# Designing a nanobody against a LemA family protein

The target is a LemA family protein from Gammaproteobacteria, possibly a single domain of it: VTAAWSEVQNQYQRRADLVPNLVNVVKGYAKHEEQVLTEVTQARANVAGLKVDKEVLEDPALIEKYQQAQSQLTGALSRLIAV

The starting nanobody, numbered sequentially along its chain: QVQLQESGGGLVQAGGSLRLSCAASGRTDSIFVVGWFRQAPGKEREFVAAITWRGDGAYDADSVKGRFAISRDNAKNTVYLQMNSLKPEDTAVYYCAALGRRLRSSDLDLFQYWGQGTQVTVSS

All structures and binding effects here are predictions drawn from computer-modelled interfaces, not measurements.

## Mutant 1

Problem: The starting nanobody is the first reference, the design to beat. Its Tyr59 in CDR2 rests on target Asn21, Asn24 and Val25, and its Leu110 in CDR3 on target Arg15 and Leu18. What follows from changing tyrosine 59 to leucine and leucine 110 to tyrosine?

Solution: Predicted binding is reduced, and no reliable pose emerges. Leucine may cover less surface than the ring it replaces, or tyrosine may crowd position 110.

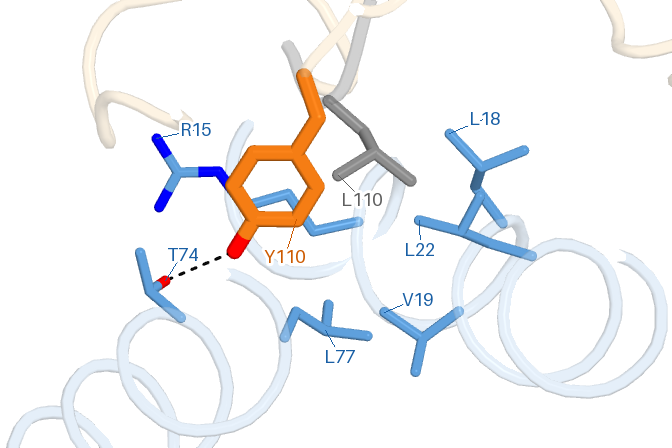
Leucine 110 to tyrosine near target Arg15, Leu18, Leu22 and Leu77, with the old side chain gray, the new one orange and target residues blue. Only one of the repeated predictions is pictured each time, with dashes for its possible hydrogen bonds; some don't hold up in repeat predictions, and the text doesn't count them.

## Mutant 2

Problem: Binder Asp56 in CDR2 lies against target Tyr29, while Gly100 in CDR3 grazes target Ile81. How does the design fare with aspartate 56 to alanine and glycine 100 to serine?

Solution: The pair is expected to help and becomes the reference. Ala56 only brushes target Gly28, and Ser100 still grazes Ile81. Elsewhere, binder Ala50 and Thr52 settle against target Val25 and binder Arg101 hydrogen-bonds to target Tyr29, although binder Leu103 loses target Leu77 and Ser78. Removing a charge beside an aromatic ring may let CDR2 sit closer, but either substitution could be responsible.

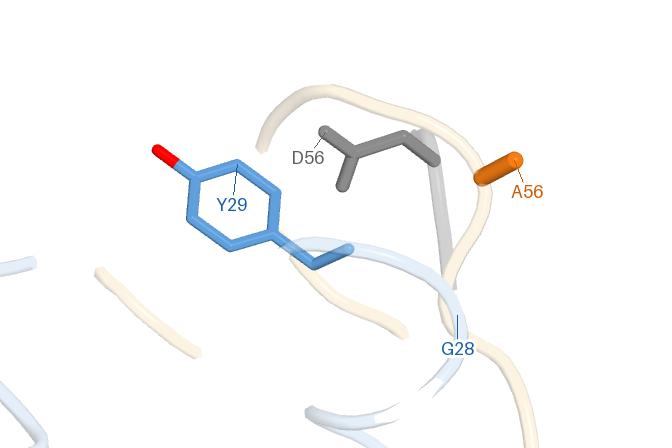
Aspartate 56 to alanine, beside target Gly28 and Tyr29.

## Mutant 3

Problem: In CDR3, Ser100 and Asp107 only skim target Ile81 and Arg15, respectively. What do serine 100 to arginine and aspartate 107 to glutamate do?

Solution: They are expected to hurt. Neither longer side chain gains a firm contact. Binder Thr52 reaches target Val26, but binder Leu110 leaves target Leu77, suggesting a shift in CDR3.

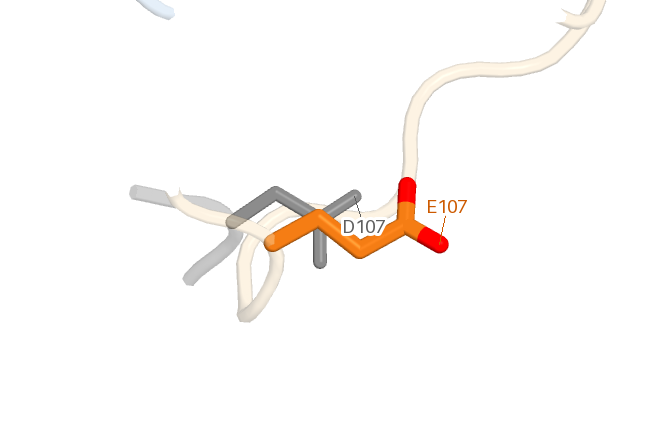
Aspartate 107 to glutamate, with no target residue close enough to draw.

## Mutant 4

Problem: Binder Arg101 in CDR3 lies against target Ile81 and hydrogen-bonds to Tyr29 and the backbone of Ile81 and Val83. What is the effect of arginine 101 to serine?

Solution: Predicted binding is sharply reduced, with no dependable placement on the target. Serine is probably too short, and has too few hydrogen-bond donors, to bridge these residues.

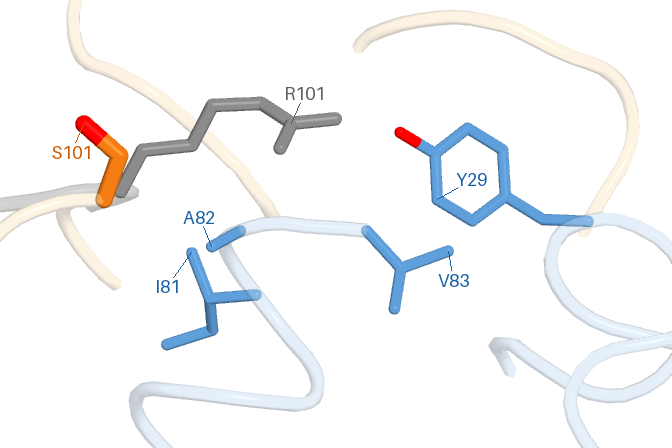
Arginine 101 to serine, near target Tyr29, Ile81, Ala82 and Val83.

## Mutant 5

Problem: Binder Ser100 sits at the edge of target Ile81. What happens with serine 100 to glutamine alone?

Solution: This substitution is expected to hurt. Gln100 makes the same faint contact, and binder Leu110 again loses target Leu77. Extra length here seems to disturb the loop without adding anything to the interface.

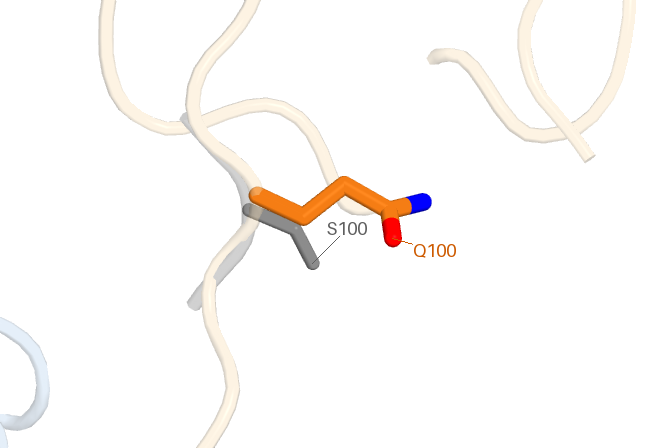
Serine 100 to glutamine, with no target residue near enough to show.

## Mutant 6

Problem: Binder Gly57 in CDR2 lightly touches target Val25, Gly28 and Tyr29, and Leu103 in CDR3 leans on target Ile81. How do glycine 57 to proline and leucine 103 to serine compare with the reference?

Solution: Predicted binding is greatly reduced, and the pose becomes uncertain. Proline may forbid a backbone shape that glycine allows, though the serine's part cannot be separated.

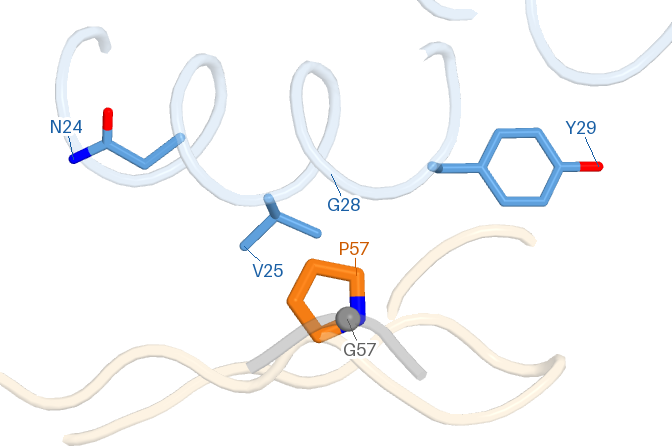
Glycine 57 to proline, next to target Asn24, Val25, Gly28 and Tyr29.

## Mutant 7

Problem: Binder Phe32 in CDR1 covers target Val26, Tyr29 and Ile81, while Leu99 in CDR3 meets target Leu22 and Ile81. What comes of phenylalanine 32 to isoleucine and leucine 99 to phenylalanine?

Solution: The pair is expected to hurt badly, and no convincing complex forms in the model. Both positions stay hydrophobic, so shape probably matters: isoleucine may leave a gap, or phenylalanine may overfill its site.

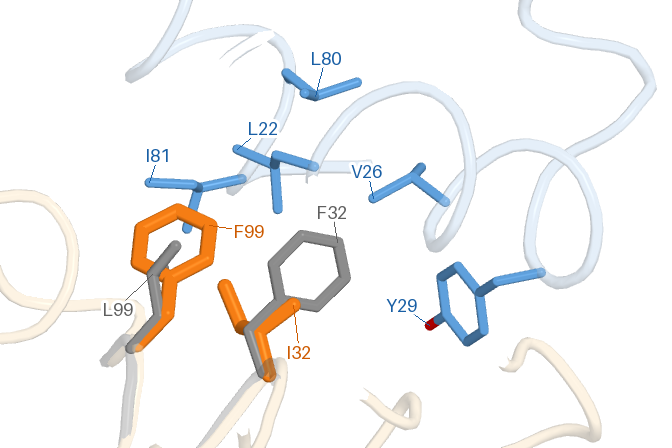
Phenylalanine 32 to isoleucine and leucine 99 to phenylalanine, laid onto the reference pose near target Leu22, Val26, Tyr29 and Ile81.

## Mutant 8

Problem: Binder Thr52 in CDR2 contacts target Val25 and Tyr29, whereas Asp109 in CDR3 has no steady partner. What results from threonine 52 to isoleucine and aspartate 109 to glutamate?

Solution: Predicted binding is improved, making this the new reference. Ile52 adds target Val26 to its contacts, Glu109 just reaches target Gln11, and binder Ala56 gains a backbone-to-backbone hydrogen bond with target Tyr29. Replacing a hydroxyl with hydrocarbon plausibly suits the valine patch, but neither substitution is tested alone.

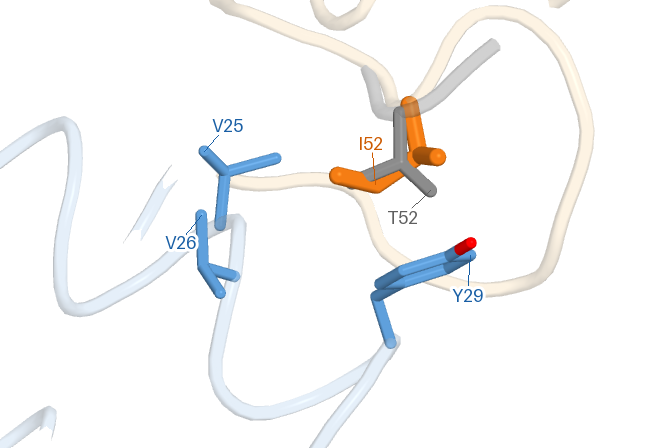
Threonine 52 to isoleucine, facing target Val25, Val26 and Tyr29.

## Mutant 9

Problem: Binder Gly55 in CDR2 grazes target Tyr29, as Ser100 does target Ile81. What is predicted for glycine 55 to arginine with serine 100 to leucine?

Solution: Together they are expected to hurt. Arg55 lies against target Tyr29 and hydrogen-bonds to it, while Leu100 adds nothing. However, binder Ala56 and Arg101 lose their bonds to Tyr29, and Arg101 also releases target Val83. The new contact apparently displaces more useful ones, though Leu100 may share the blame.

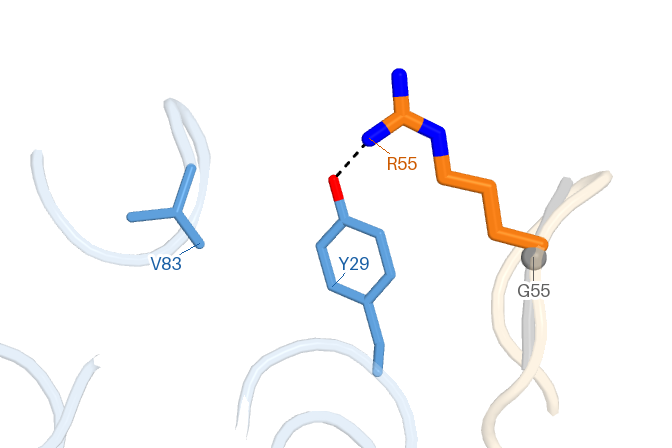
Glycine 55 to arginine, near target Tyr29 and Val83.

## Mutant 10

Problem: Binder Ala58 in CDR2 brushes target Val25. Its neighbor Tyr59 spans target Asn21, Asn24 and Val25, now hydrogen-bonding to Asn24. What do alanine 58 to methionine and tyrosine 59 to asparagine bring?

Solution: Predicted binding is heavily reduced, without a trustworthy pose. As in mutant 1, losing the tyrosine ring is a plausible cause, but both mutants carry a second substitution.

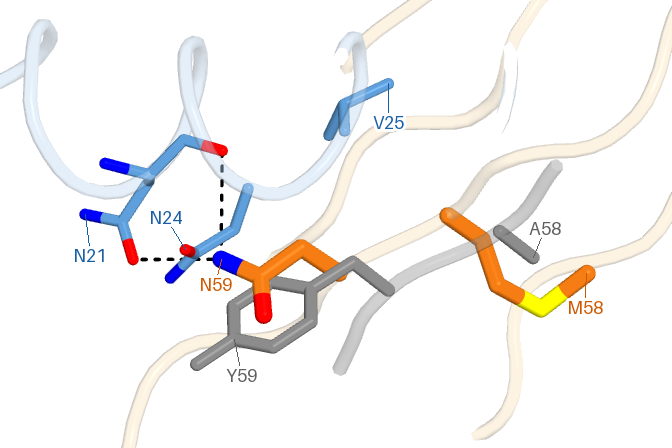
Tyrosine 59 to asparagine and alanine 58 to methionine, by target Asn21, Asn24 and Val25.

## Mutant 11

Problem: Binder Gly55 makes only glancing contact with target Tyr29. What does glycine 55 to histidine do by itself?

Solution: It is expected to hurt considerably. His55 rests on Tyr29, but binder Ala50 leaves target Val25, Ala56 loses its bond to Tyr29, and Arg101 loses its bond to target Val83. As with arginine, a bulky side chain here seems to unseat its neighbors.

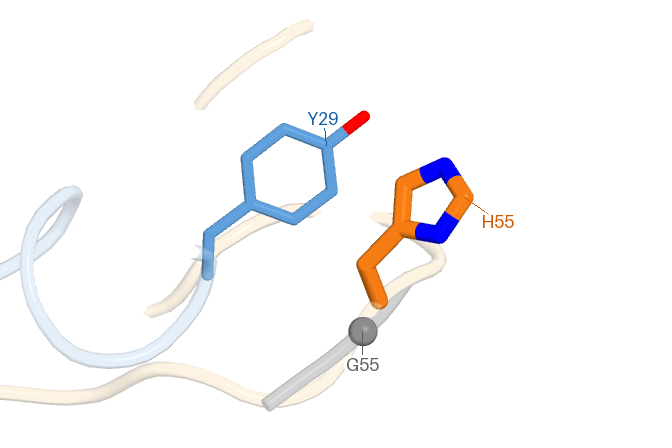
Glycine 55 to histidine, beside target Tyr29.

## Mutant 12

Problem: Binder Asp107 lies just within reach of target Arg15. How does aspartate 107 to serine affect the design?

Solution: Predicted binding is essentially unchanged, and the reference stays. Ser107 has no steady target contact, which suggests that the aspartate contributes little despite the opposite charge nearby.

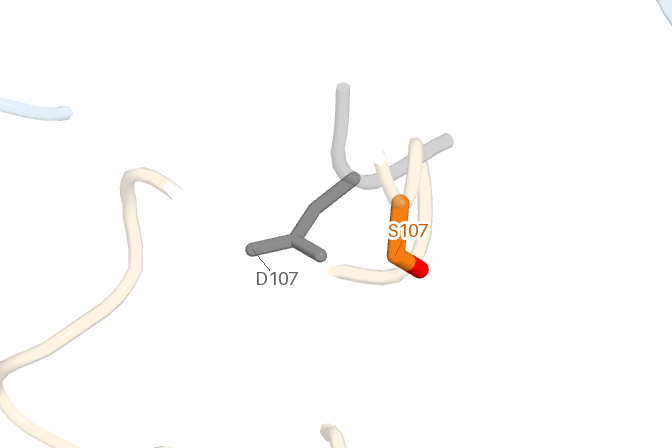
Aspartate 107 to serine, with no target residue within drawing range.

## Mutant 13

Problem: Binder Ala56 shares a backbone hydrogen bond with target Tyr29, and Ser100 skims target Ile81. What happens on changing alanine 56 to valine and serine 100 to glycine?

Solution: Predicted binding is strongly reduced. Val56 keeps the bond and Gly100 still skims Ile81, but binder Arg101 loses its bond to the target's Val83 backbone. A flexible glycine next door might hold the arginine less steadily, although this mutant cannot assign the cause.

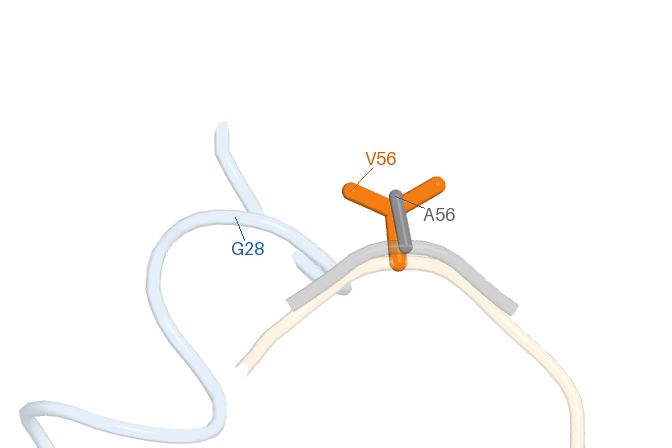
Alanine 56 to valine, next to target Gly28.

## Mutant 14

Problem: Binder Leu103 in CDR3 leans against target Ile81. What is the outcome of leucine 103 to proline?

Solution: The substitution is expected to help and is carried into the reference. Pro103 has no steady target contact, so the contacts do not explain the gain. Proline may stiffen CDR3 in a suitable shape.

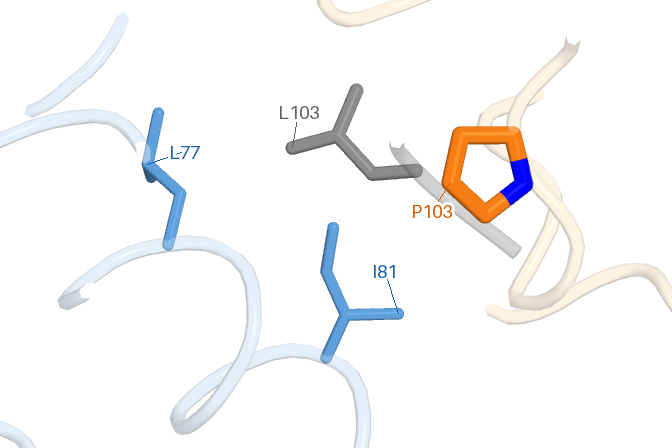
Leucine 103 to proline, near target Leu77 and Ile81.

## Mutant 15

Problem: Binder Ala56 holds target Tyr29 through its backbone. What does alanine 56 to valine do alone?

Solution: Predicted binding is about the same, so alanine stays. Val56 preserves the bond, which needs no side-chain atoms. This points to Gly100 as the liability in mutant 13, although the reference has since gained Pro103.

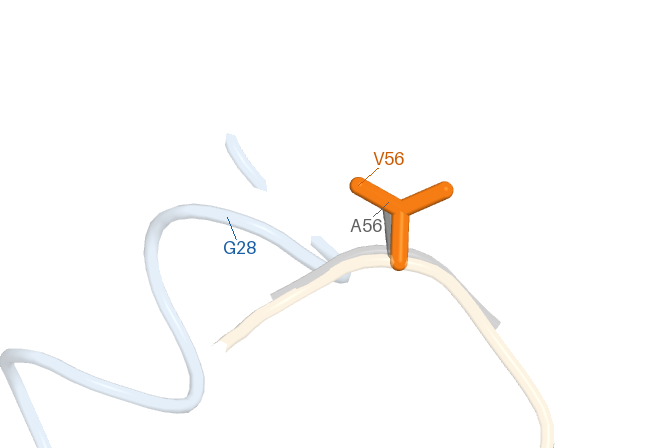
Alanine 56 to valine, alongside target Gly28.

## Mutant 16

Problem: Binder Ala50 in CDR2 sits against target Val25, and Arg101 links target Tyr29, Ile81 and Val83. How do alanine 50 to aspartate and arginine 101 to lysine fare?

Solution: They are expected to hurt severely, and the pose is unresolved. Aspartate would press a charge against valine, while lysine keeps arginine's charge but lacks its broad hydrogen-bonding tip. Either could account for the loss.

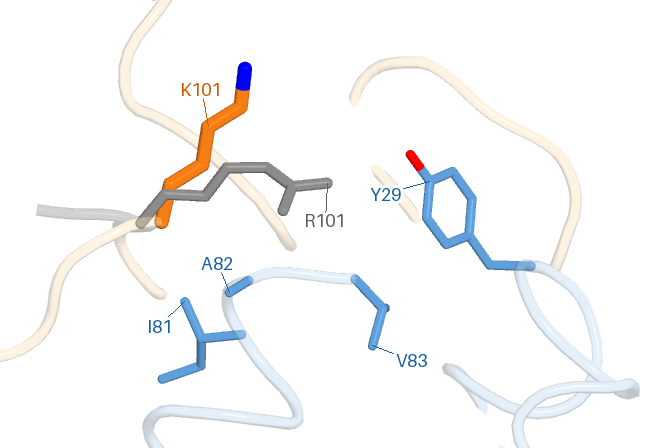
Arginine 101 to lysine, overlaid on the reference pose near target Tyr29, Ile81, Ala82 and Val83.

## Mutant 17

Problem: Binder Phe32 contacts target Val26, Tyr29 and Ile81, and Ala50 contacts target Val25. What follows from phenylalanine 32 to valine and alanine 50 to methionine?

Solution: Predicted binding is much reduced, with no credible pose. Valine, like isoleucine earlier, may fail to fill the ring's space, and methionine may be too large for position 50. Their effects are not separable.

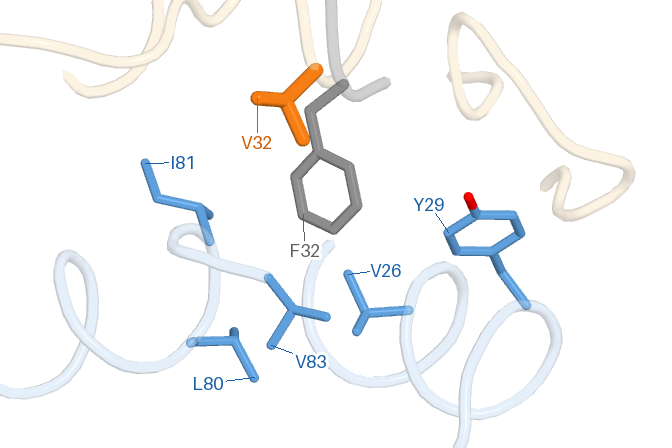
Phenylalanine 32 to valine, among target Val26, Tyr29, Leu80, Ile81 and Val83.

## Mutant 18

Problem: Binder Gly57 lies lightly along target Val25, Gly28 and Tyr29. What is the effect of glycine 57 to alanine?

Solution: The added methyl group is expected to hurt greatly. Ala57 presses on target Gly28 and Tyr29, and binder Ala56 and Arg101 both lose their hydrogen bonds to Tyr29. Close approach to this helix probably requires glycine, which also fits the proline result in mutant 6.

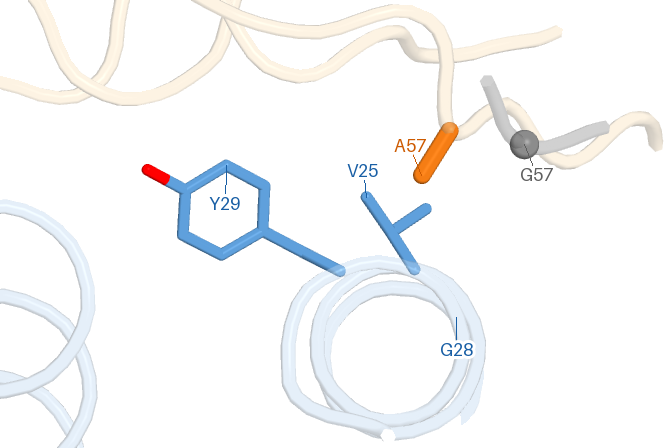
Glycine 57 to alanine, against target Val25, Gly28 and Tyr29.

## The final design

The best design overall is mutant 14: QVQLQESGGGLVQAGGSLRLSCAASGRTDSIFVVGWFRQAPGKEREFVAAIIWRGAGAYDADSVKGRFAISRDNAKNTVYLQMNSLKPEDTAVYYCAALSRRPRSSDLELFQYWGQGTQVTVSS

It carries Ile52, Ala56, Ser100, Pro103 and Glu109. Predicted binding is greatly improved over the start, and the modelled interface is moderately confident.

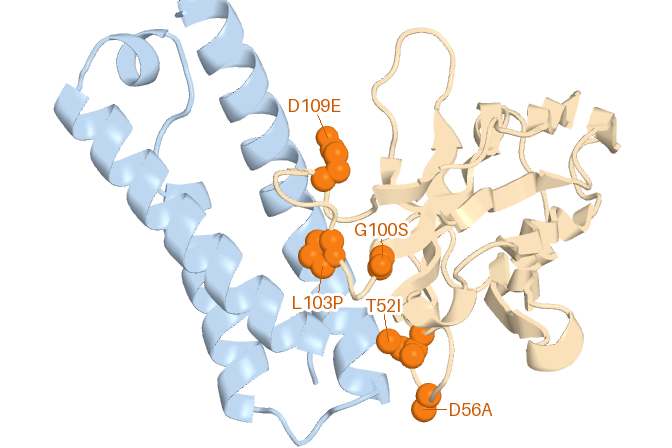
The final complex, with the target pale blue, the binder pale orange and side chains that differ from the start as orange spheres.

## What the target wants

The predictions favor closely fitted hydrophobic side chains on the target's helices. Binder Phe32, Ala50, Ile52 and Leu99 cover target Leu22, Val25, Val26, Tyr29 and Ile81, while Tyr59 adds a ring and a hydrogen bond at target Asn24. Binder Leu108 and Leu110, with framework Phe37 and Phe47, extend the interface over target Gln11, Tyr12, Arg15, Leu18, Asn21 and Leu77. Support for these side chains comes from contacts and paired substitutions, so their individual worth is uncertain.

Among polar contacts, the models favor arginine at binder position 101, bridging target Tyr29 and the backbone of Ile81 and Val83, and a backbone bond from binder position 56 to Tyr29. Binder Glu109 also forms a salt bridge with target Arg14 in the final model.

In the binder's loops, the predictions favor glycine at 55 and 57, serine at 100 and proline at 103, and tolerate valine at 56 and serine at 107. They argue against shortening Arg101, enlarging position 100, or crowding target Tyr29 with new side chains that cost its existing hydrogen bonds.